Scientist: This site on an acylphosphatase from Parachlamydiales mixes hydrophobic side chains with many charged ones, spread over strands and helices. How does an antibody Fv cover the greasy parts without stranding polar groups?

The target: MEHSSQDVYEMHAIVKGEVQGVGFRALTRYQAQGLGLRGTVRNLSDGTVEIYAQGSKQRLEELIQKLKEEALPGQIEEASIEYFPIEQCHDDFRILH

The starting Fv: VH: EVQLVESGGGLVQPGGSLRLSCAASGFTFSIYGMNWVRQAPGKGLEWVSYINVYGNTIYYADSVKGRFTISRDNAKNSLYLQMNSLRAEDTAVYYCARIPSGLSFGRGLDHWGQGTLVTVSS VL: DIQLTQSPSSLSASVGDRVTITCQASQDIDNDLNWYQQKPGKAPKLLIYDATSLQTGVPSRFSGSGSGTDFTFTISSLQPEDIATYYCQQSSIRPPYTFGGGTKVEIK

Predicted structure:
């Protein structure tokens, strides 16, 4: 692992599609924990799922790739991803309600 | 079809004010961060401002900070730029642009409006 | 702020020529560099993101390379419709998302 990969960022993603009530939050937490990422995943009232994940850029990219690989065809209709500097760290990865 | 349509440009005197609008359609506006970018006549592109999906993380270029205010109304699929204390150097075509769609790591601005011209002149 | 220096500021080439444009960042920006095409009177169009990735629907004659501070944009075989000004842009984690000065490409 390169020294530069230790820089820690916060990813914010919003995912639209058949993503609520289908285990997508549990999948997200499972993959994020396996990558050592911290943050949250929650359902939003508009039917989307919001993900905040903190970690190296490389690990965040791996999370997104794993979610793309594990999603059913057509499950994800639309999404956006942004990265920001971290000012406050989470201590684990949680599903929020 | 993704569309972004700017409006509200025009001729204004130095020290004046103008409000630009950007109407979005063909995508779920509320889940995308948005940008304003401008281009003075015959010049290059200059990034102006960014606003996140909730309207609570906002950045400005130093050249406009304190004078311009970006905002959004997700219920109306609209992005705004309030421009106060306008100067001749603010003369430009103003574009709205959005961040990329999909589970993609690109941060390029993948869709742009046609632009609206602001002319600041006596 | 990160400064981007594009070279050259303009160039003329023949149809079929290989065209190369460079962009140098004042500090390491990893792969956070994008390339845009702008035709006169039109909005910019994203061609390349993350230094090397081709945007959907963009012809394969366009490519990007580099990382860190030195980036290259290439048109493998210039076509008449490629007459435009090309811009690099850094999109690192923090704004400002600075653009390069542009490179005007013309046909001889």
């Amino acid at each position: 692992m390169e020294h530069s990969s230790q820089d820690v960022y916060e990813m914010h993603a919003i995912v639209k599609g058949e993503v609520q009530g289908v285990g997508f939050r549990a999948l997200t937490r499972y993959q994020a924990q396996g990558l050592g990422l911290r943050g949250t995943v929650r359902n939003l009232s508009d039917g989307t799922v919001e993900i905040y994940a903190q970690g190296s850029k490389q690990r965040l990219e791996e999370l997104i790739q794993k979610l793309k690989e594990e999603a059913l065809p057509g499950q994800i209709e639309e999404a956006s991803i942004e990265y920001f500097p971290i000012e406050q760290c989470h201590d684990d990865f949680r599903i929020l309600h | 079809e993704v569309q972004l349509v700017e409006s509200g440009g025009g001729l204004v005197q130095p020290g004046g004010s103008l409000r630009l609008s950007c109407a979005a359609s063909g995508f779920t506006f509320s889940i995308y961060g948005m940008n304003w970018v401008r281009q003075a006549p015959g010049k290059g592109l200059e990034w102006v401002s960014y606003i996140n999906v909730y309207g609570n993380t906002i950045y400005y270029a130093d050249s406009v900070k304190g004078r311009f205010t970006i905002s959004r109304d997700n219920a109306k699929n609209s992005l705004y730029l309030q421009m106060n204390s306008l100067r001749a150097e603010d003369t430009a075509v103003y574009y709205c642009a959005r961040i990329p769609s999909g589970l993609s790591f690109g941060r390029g601005l993948d869709h742009w409006g046609q632009g609206t011209l602001v002319t600041v002149s006596s | 702020d990160i400064q981007l220096t594009q070279s050259p500021s303009s160039l003329s080439a023949s149809v079929g020529d290989r065209v190369t444009i460079t962009c140098q960042a004042s500090q390491d920006i990893d792969n956070d560099l994008n390339w845009y095409q702008q035709k006169p009177g039109k909005a910019p169009k994203l061609l390349i993101y993350d230094a090397t990735s081709l945007q959907t629907g963009v012809p394969s004659r366009f490519s990007g390379s580099g990382s860190g501070t030195d980036f290259t944009f290439t048109i493998s075989s210039l076509q008449p419709e490629d007459i435009a000004t090309y811009y690099c842009q850094q999109s690192s984690i923090r704004p400002p998302y600075t653009f390069g000065g542009g490179t005007k490409v013309e046909i001889k």

Colleague: It begins with heavy-chain (HC) loops along the target strand from E78 to F84 and against the helix carrying I64, while the light chain (LC) meets K57 and P85. Numbering is sequential along each chain, and residues without HC or LC are the target's. Every structure and binding effect here is computed, not measured. Each mutant is compared with the template, the best design so far.

Scientist: What does HC Y32->D + HC L103->V do?

Colleague: It is expected to hurt badly, and no reliable pose emerges. In the template, HC Y32 in CDR-H1 hydrogen bonds to E78, and HC L103 in CDR-H3 nestles among I64, I76 and I81. Aspartate could repel E78 and valine may fall short, but either could be responsible.

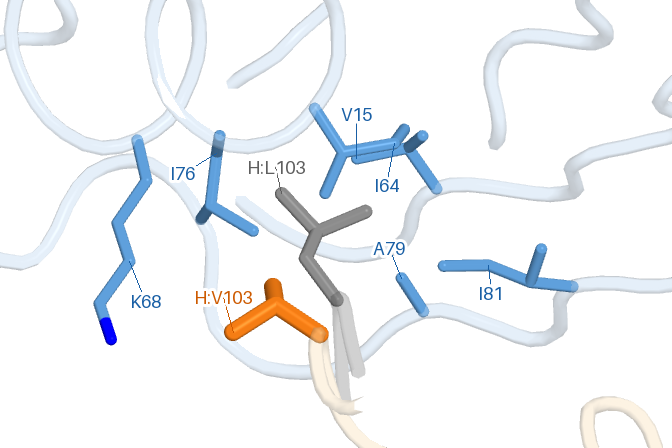
HC L103->V, with the old side chain gray, the new one orange, and target residues including I64, K68 and I81 blue. Dashes in these pictures mark polar contacts in a single prediction; some don't hold up in repeat predictions, and the text doesn't count them.

Scientist: And HC F27->M + HC I31->L?

Colleague: This mutant comes out far behind in the prediction, also without a trustworthy pose. In CDR-H1, HC F27 only grazes E78, while HC I31 rests on I14 and E78. Both mutations stay hydrophobic, so side-chain or loop shape may be the issue.

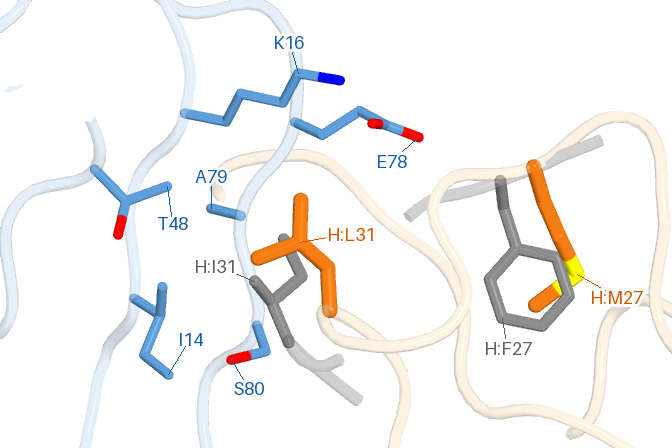
HC F27->M + HC I31->L near target I14, E78 and S80.

Scientist: What about HC T57->R?

Colleague: That is expected to help greatly, and it becomes the template. The CDR-H2 threonine makes no lasting contact, whereas arginine forms salt bridges with E10 and E87 and lies against F84. Its length and positive charge seem well suited to acids beside an aromatic ring.

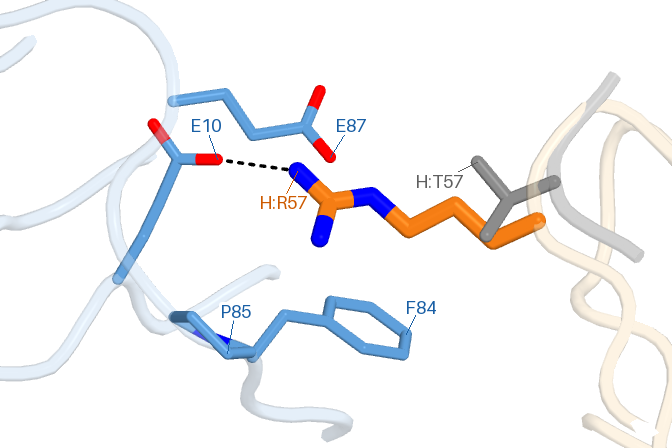
HC T57->R with target E10, F84 and E87.

Scientist: How does HC Y54->I + HC Y59->F fare?

Colleague: It falls far behind in the prediction. Both sit in CDR-H2. HC F59 covers F84 as the tyrosine does, but HC I54 keeps only the contact with H12 and loses the hydrogen bond to E50. That bond is a plausible cause, though CDR-H1 also loosens around E78.

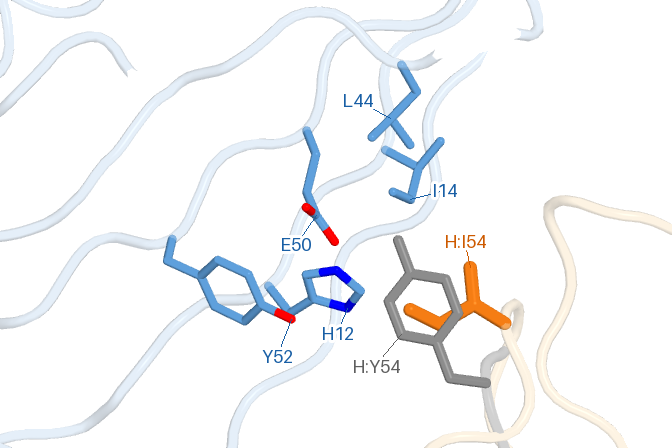
HC Y54->I with target H12 and E50.

Scientist: Take HC Y32->F + HC G102->T.

Colleague: The pair is expected to hurt a lot. HC F32 still touches E78 but has no hydroxyl to bond with it. In CDR-H3, the backbone-to-backbone hydrogen bond between HC G102 and A79 disappears with threonine. Both losses are polar, and their shares cannot be separated.

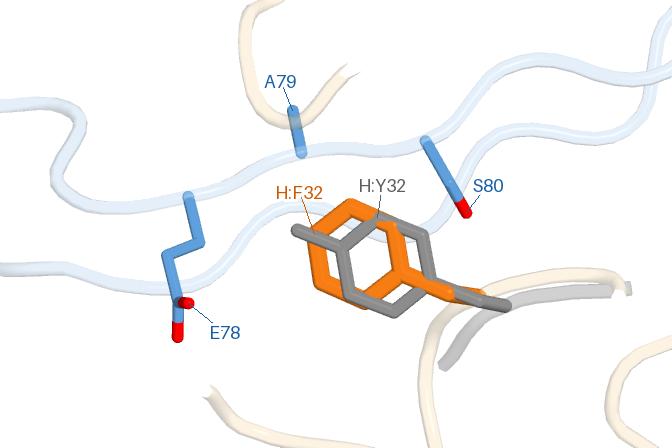
HC Y32->F beside target E78, A79 and S80.

Scientist: What happens with HC G102->Y + LC N31->E?

Colleague: The prediction puts it far behind. LC E31, in CDR-L1, turns a hydrogen bond with K57 into a salt bridge, but HC Y102 loses the backbone bond to A79 and merely brushes I81. Since threonine loses it too, that bond may depend on glycine's small size or flexibility.

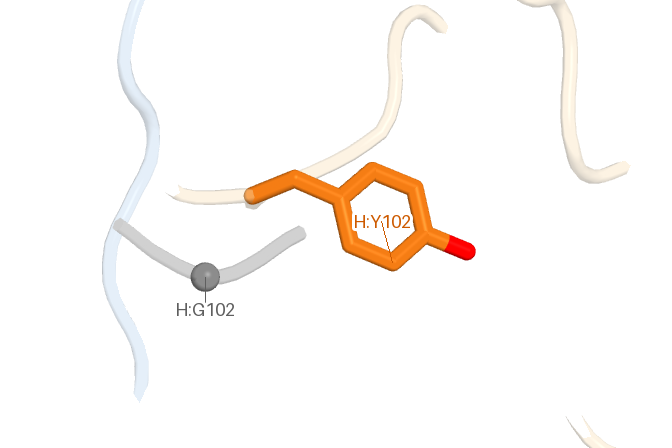
HC G102->Y, with the old binder laid onto the new pose and no target residue close enough to draw.

Scientist: And HC F27->W + HC Y32->N?

Colleague: It is expected to hurt substantially. Neither new residue keeps steady contact with the target. HC F27 has little to lose, but HC Y32 gives up its bond to E78 and its packing on E78 and S80. Asparagine can donate hydrogen bonds, yet probably lacks the reach.

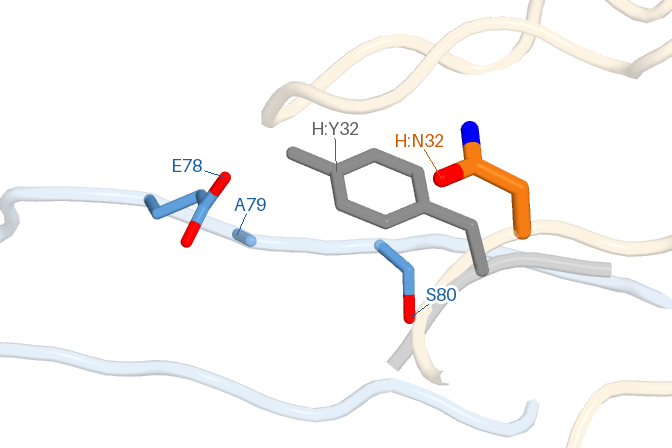
HC Y32->N near target E78 and S80.

Scientist: Where does HC Y54->G + LC N31->E land?

Colleague: Far behind in the prediction, with no dependable pose. Glycine removes the side chain that meets H12 and E50, and glutamate replaces a hydrogen-bond partner of K57. What the new residues do at the interface is unknown.

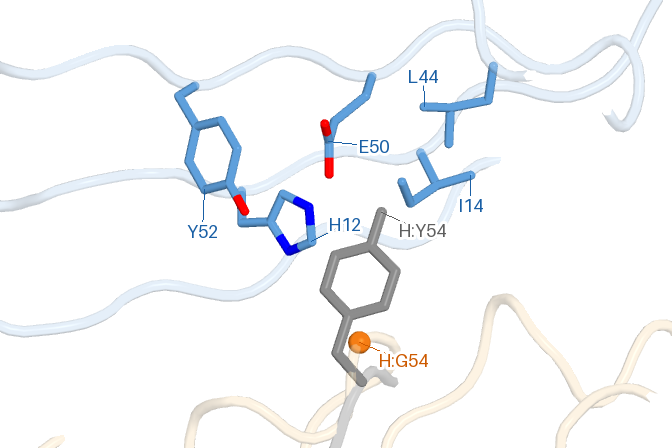
HC Y54->G with target H12 and E50.

Scientist: What of HC F105->L + HC G106->S?

Colleague: This one comes out ahead in the prediction, and both mutations enter the template. In CDR-H3, HC F105 lies between Y83 and the helix bearing L60 and I64. Leucine gives up L60 but adds M11, I81 and a backbone hydrogen bond to Y83, suggesting that a branched side chain fits better. HC S106 makes no steady contact, though it could shape the loop. HC R57 loses its bridge to E10 in this model.

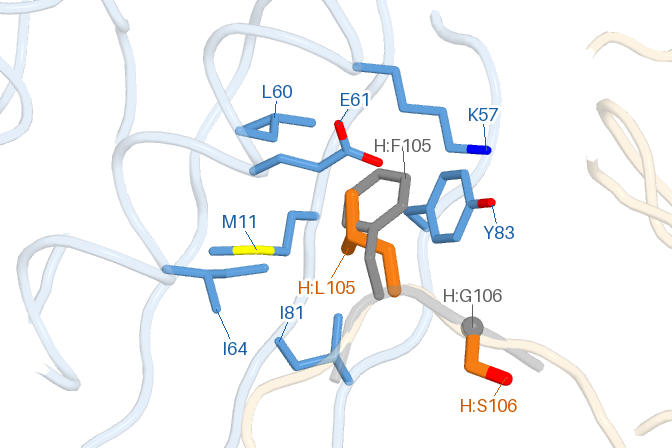
HC F105->L + HC G106->S with target M11, I64, I81 and Y83.

Scientist: How about HC Y54->L + LC R94->D?

Colleague: It is expected to do considerable harm. Leucine, like isoleucine, touches H12 but cannot hydrogen bond to E50, and CDR-H1 again loosens around E78. In CDR-L3, aspartate nearly loses the arginine's contact with P85 and brings negative charge toward an already acidic target.

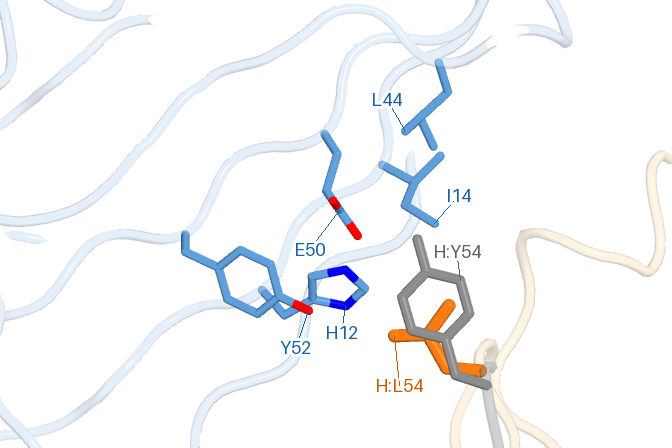
HC Y54->L with target H12 and E50.

Scientist: And LC I93->L + LC Y97->W?

Colleague: They are expected to help, and both are carried forward. In this template LC I93 rests only on P85, while leucine spans Y9, Y83, F84 and P85, a patch that isoleucine also covers in the starting design. LC W97, further along CDR-L3, skims F84 just as tyrosine does. Fuller hydrophobic coverage is the likely reason, but neither mutation is tested alone.

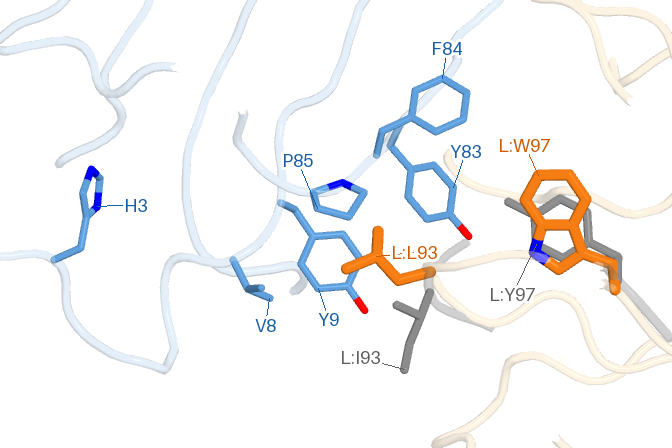
LC I93->L + LC Y97->W with target Y9, Y83, F84 and P85.

Scientist: What does HC Y32->D + LC D32->F give?

Colleague: A mutant that comes out far behind in the prediction and has no convincing pose. It replaces E78's hydrogen-bond partner with another acid, and removes the CDR-L1 carboxylate that pairs with K57. Either could upset the charge matching.

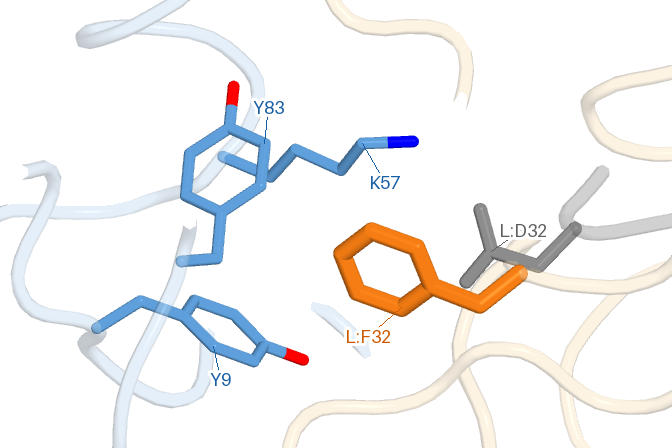
LC D32->F near target Y9, K57 and Y83.

Scientist: What about HC R107->Q?

Colleague: It is expected to hurt severely. The CDR-H3 arginine lies against Y83 and hydrogen bonds to its backbone. Glutamine bonds to the I81 backbone instead, and HC L105 loses its own bond to Y83. A hydrogen bond elsewhere on the strand seems a poor substitute.

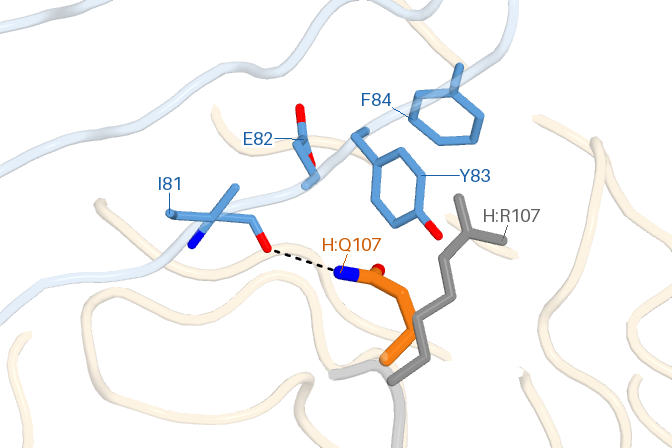
HC R107->Q with target I81 and Y83.

Scientist: And HC R107->Y?

Colleague: That comes out behind in the prediction, though less so than glutamine. Tyrosine keeps both the packing and the backbone bond at Y83 and also touches E82, which may soften the loss. It lacks the positive charge, however, and the bond from HC L105 to Y83 is again missing.

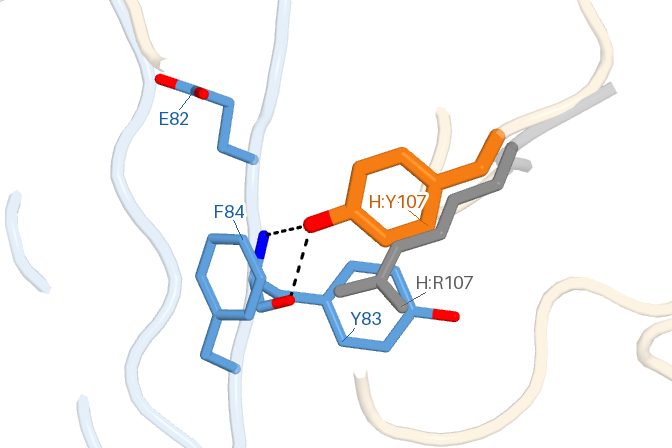
HC R107->Y with target E82, Y83 and F84.

Scientist: And HC R107->A?

Colleague: Alanine is expected to hurt heavily. It has no stable target contact, and HC P100 loses a backbone bond to S80. Together, the three substitutions suggest that this position needs to reach Y83, with arginine doing so best.

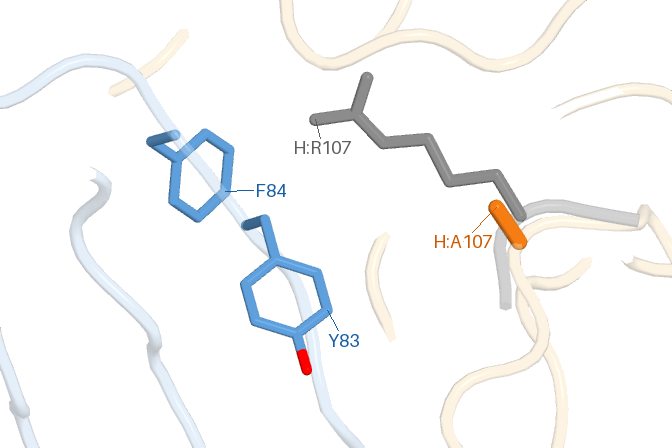
HC R107->A near target Y83 and F84.

Scientist: How does HC T28->N do?

Colleague: It comes out behind in the prediction. The CDR-H1 threonine hydrogen bonds to K16 and E78, with a further backbone bond to E78. Asparagine bonds only to E78, and HC Y32 loses its bond there. New CDR-H2 contacts with E82 apparently do not compensate, so the compact hydroxyl seems the better fit.

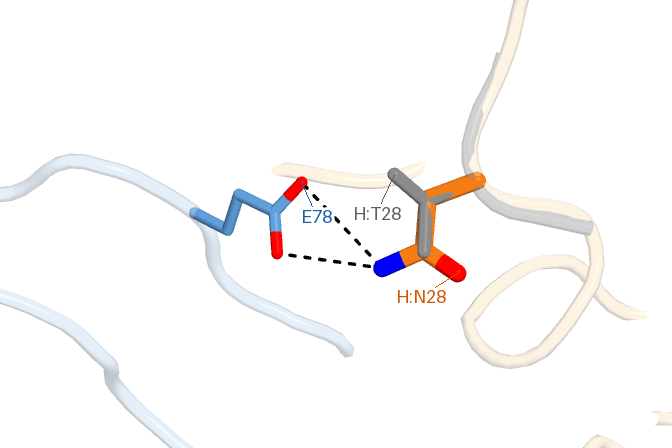
HC T28->N beside target E78, with the old binder laid onto the new pose.

Scientist: Consider HC S101->W + LC R94->Y.

Colleague: The prediction leaves it far behind. In CDR-H3, HC S101 hardly meets A79, whereas tryptophan lies on E77 and E78. LC Y94 extends beyond P85 to Y9, Y83 and F84. Yet HC Y32 loses its packing and HC R107 ends up near the like-charged K57, so the added bulk may displace better interactions.

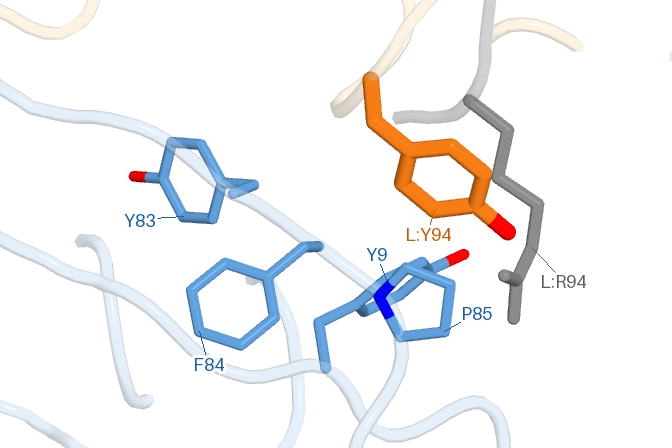
LC R94->Y with target Y9, Y83, F84 and P85, the old binder laid onto the new pose.

Scientist: What about HC V53->D + HC Y54->I?

Colleague: It is expected to hurt. HC V53 makes a backbone hydrogen bond to E82, whereas aspartate sets a negative charge beside that acid. HC I54 holds neither H12 nor E50. The contacts do not explain why the loss is smaller than in the earlier isoleucine mutant.

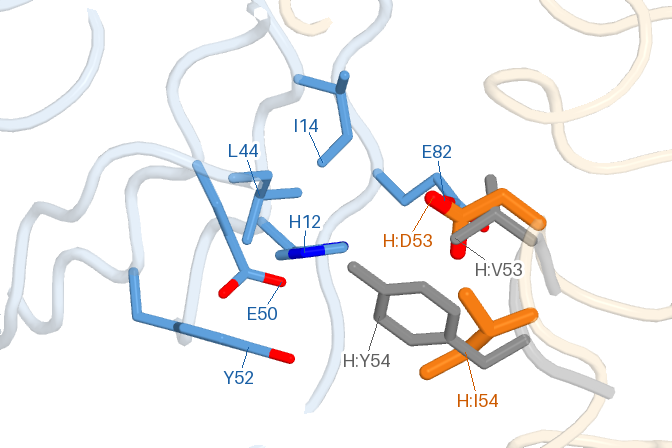
HC V53->D + HC Y54->I with target H12, E50 and E82.

Scientist: Which design is best overall?

Colleague: The one with HC T57->R + HC F105->L + HC G106->S + LC I93->L + LC Y97->W. It comes out far ahead of the start in the prediction, with a confidently modelled interface in which HC R57 bridges both E10 and E87.

Its sequence: VH: EVQLVESGGGLVQPGGSLRLSCAASGFTFSIYGMNWVRQAPGKGLEWVSYINVYGNRIYYADSVKGRFTISRDNAKNSLYLQMNSLRAEDTAVYYCARIPSGLSLSRGLDHWGQGTLVTVSS VL: DIQLTQSPSSLSASVGDRVTITCQASQDIDNDLNWYQQKPGKAPKLLIYDATSLQTGVPSRFSGSGSGTDFTFTISSLQPEDIATYYCQQSSLRPPWTFGGGTKVEIK

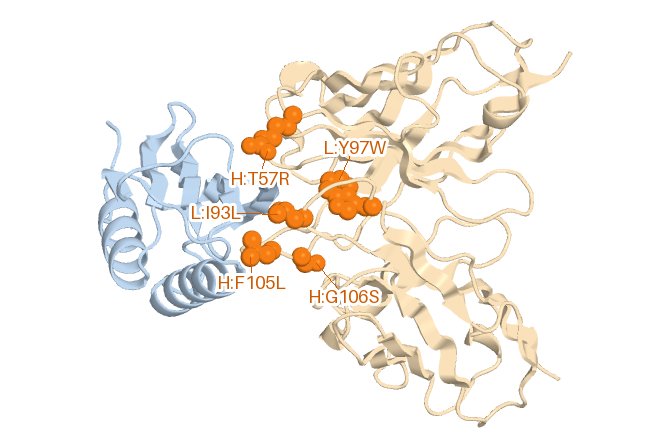
The final complex, with the target pale blue, the binder pale orange and side chains that differ from the start as orange spheres.

Scientist: So what does this target want from a binder?

Colleague: The predictions favor arginine at HC 57 for E10 and E87, arginine at HC 107 for Y83, and threonine at HC 28 for K16 and E78. Single mutations support those three.

The rest is inferred from paired mutations. Leucines suit the hydrophobic patches, with HC 103 on I81, HC 105 between I64 and Y83, and LC 93 across Y9, F84 and P85. Tyrosines at HC 32 and HC 54 supply both a ring and a hydroxyl that reaches E78 or E50. Glycine at HC 102 preserves the backbone bond to A79, and aspartate at LC 32 answers K57.

The predictions argue against placing acids beside the target's glutamates, removing the side chains that hydrogen bond to them, and adding bulk at HC 101 or HC 102. Extra contacts appear to be worth little when they disturb the bonds along the strand from E78 to Y83.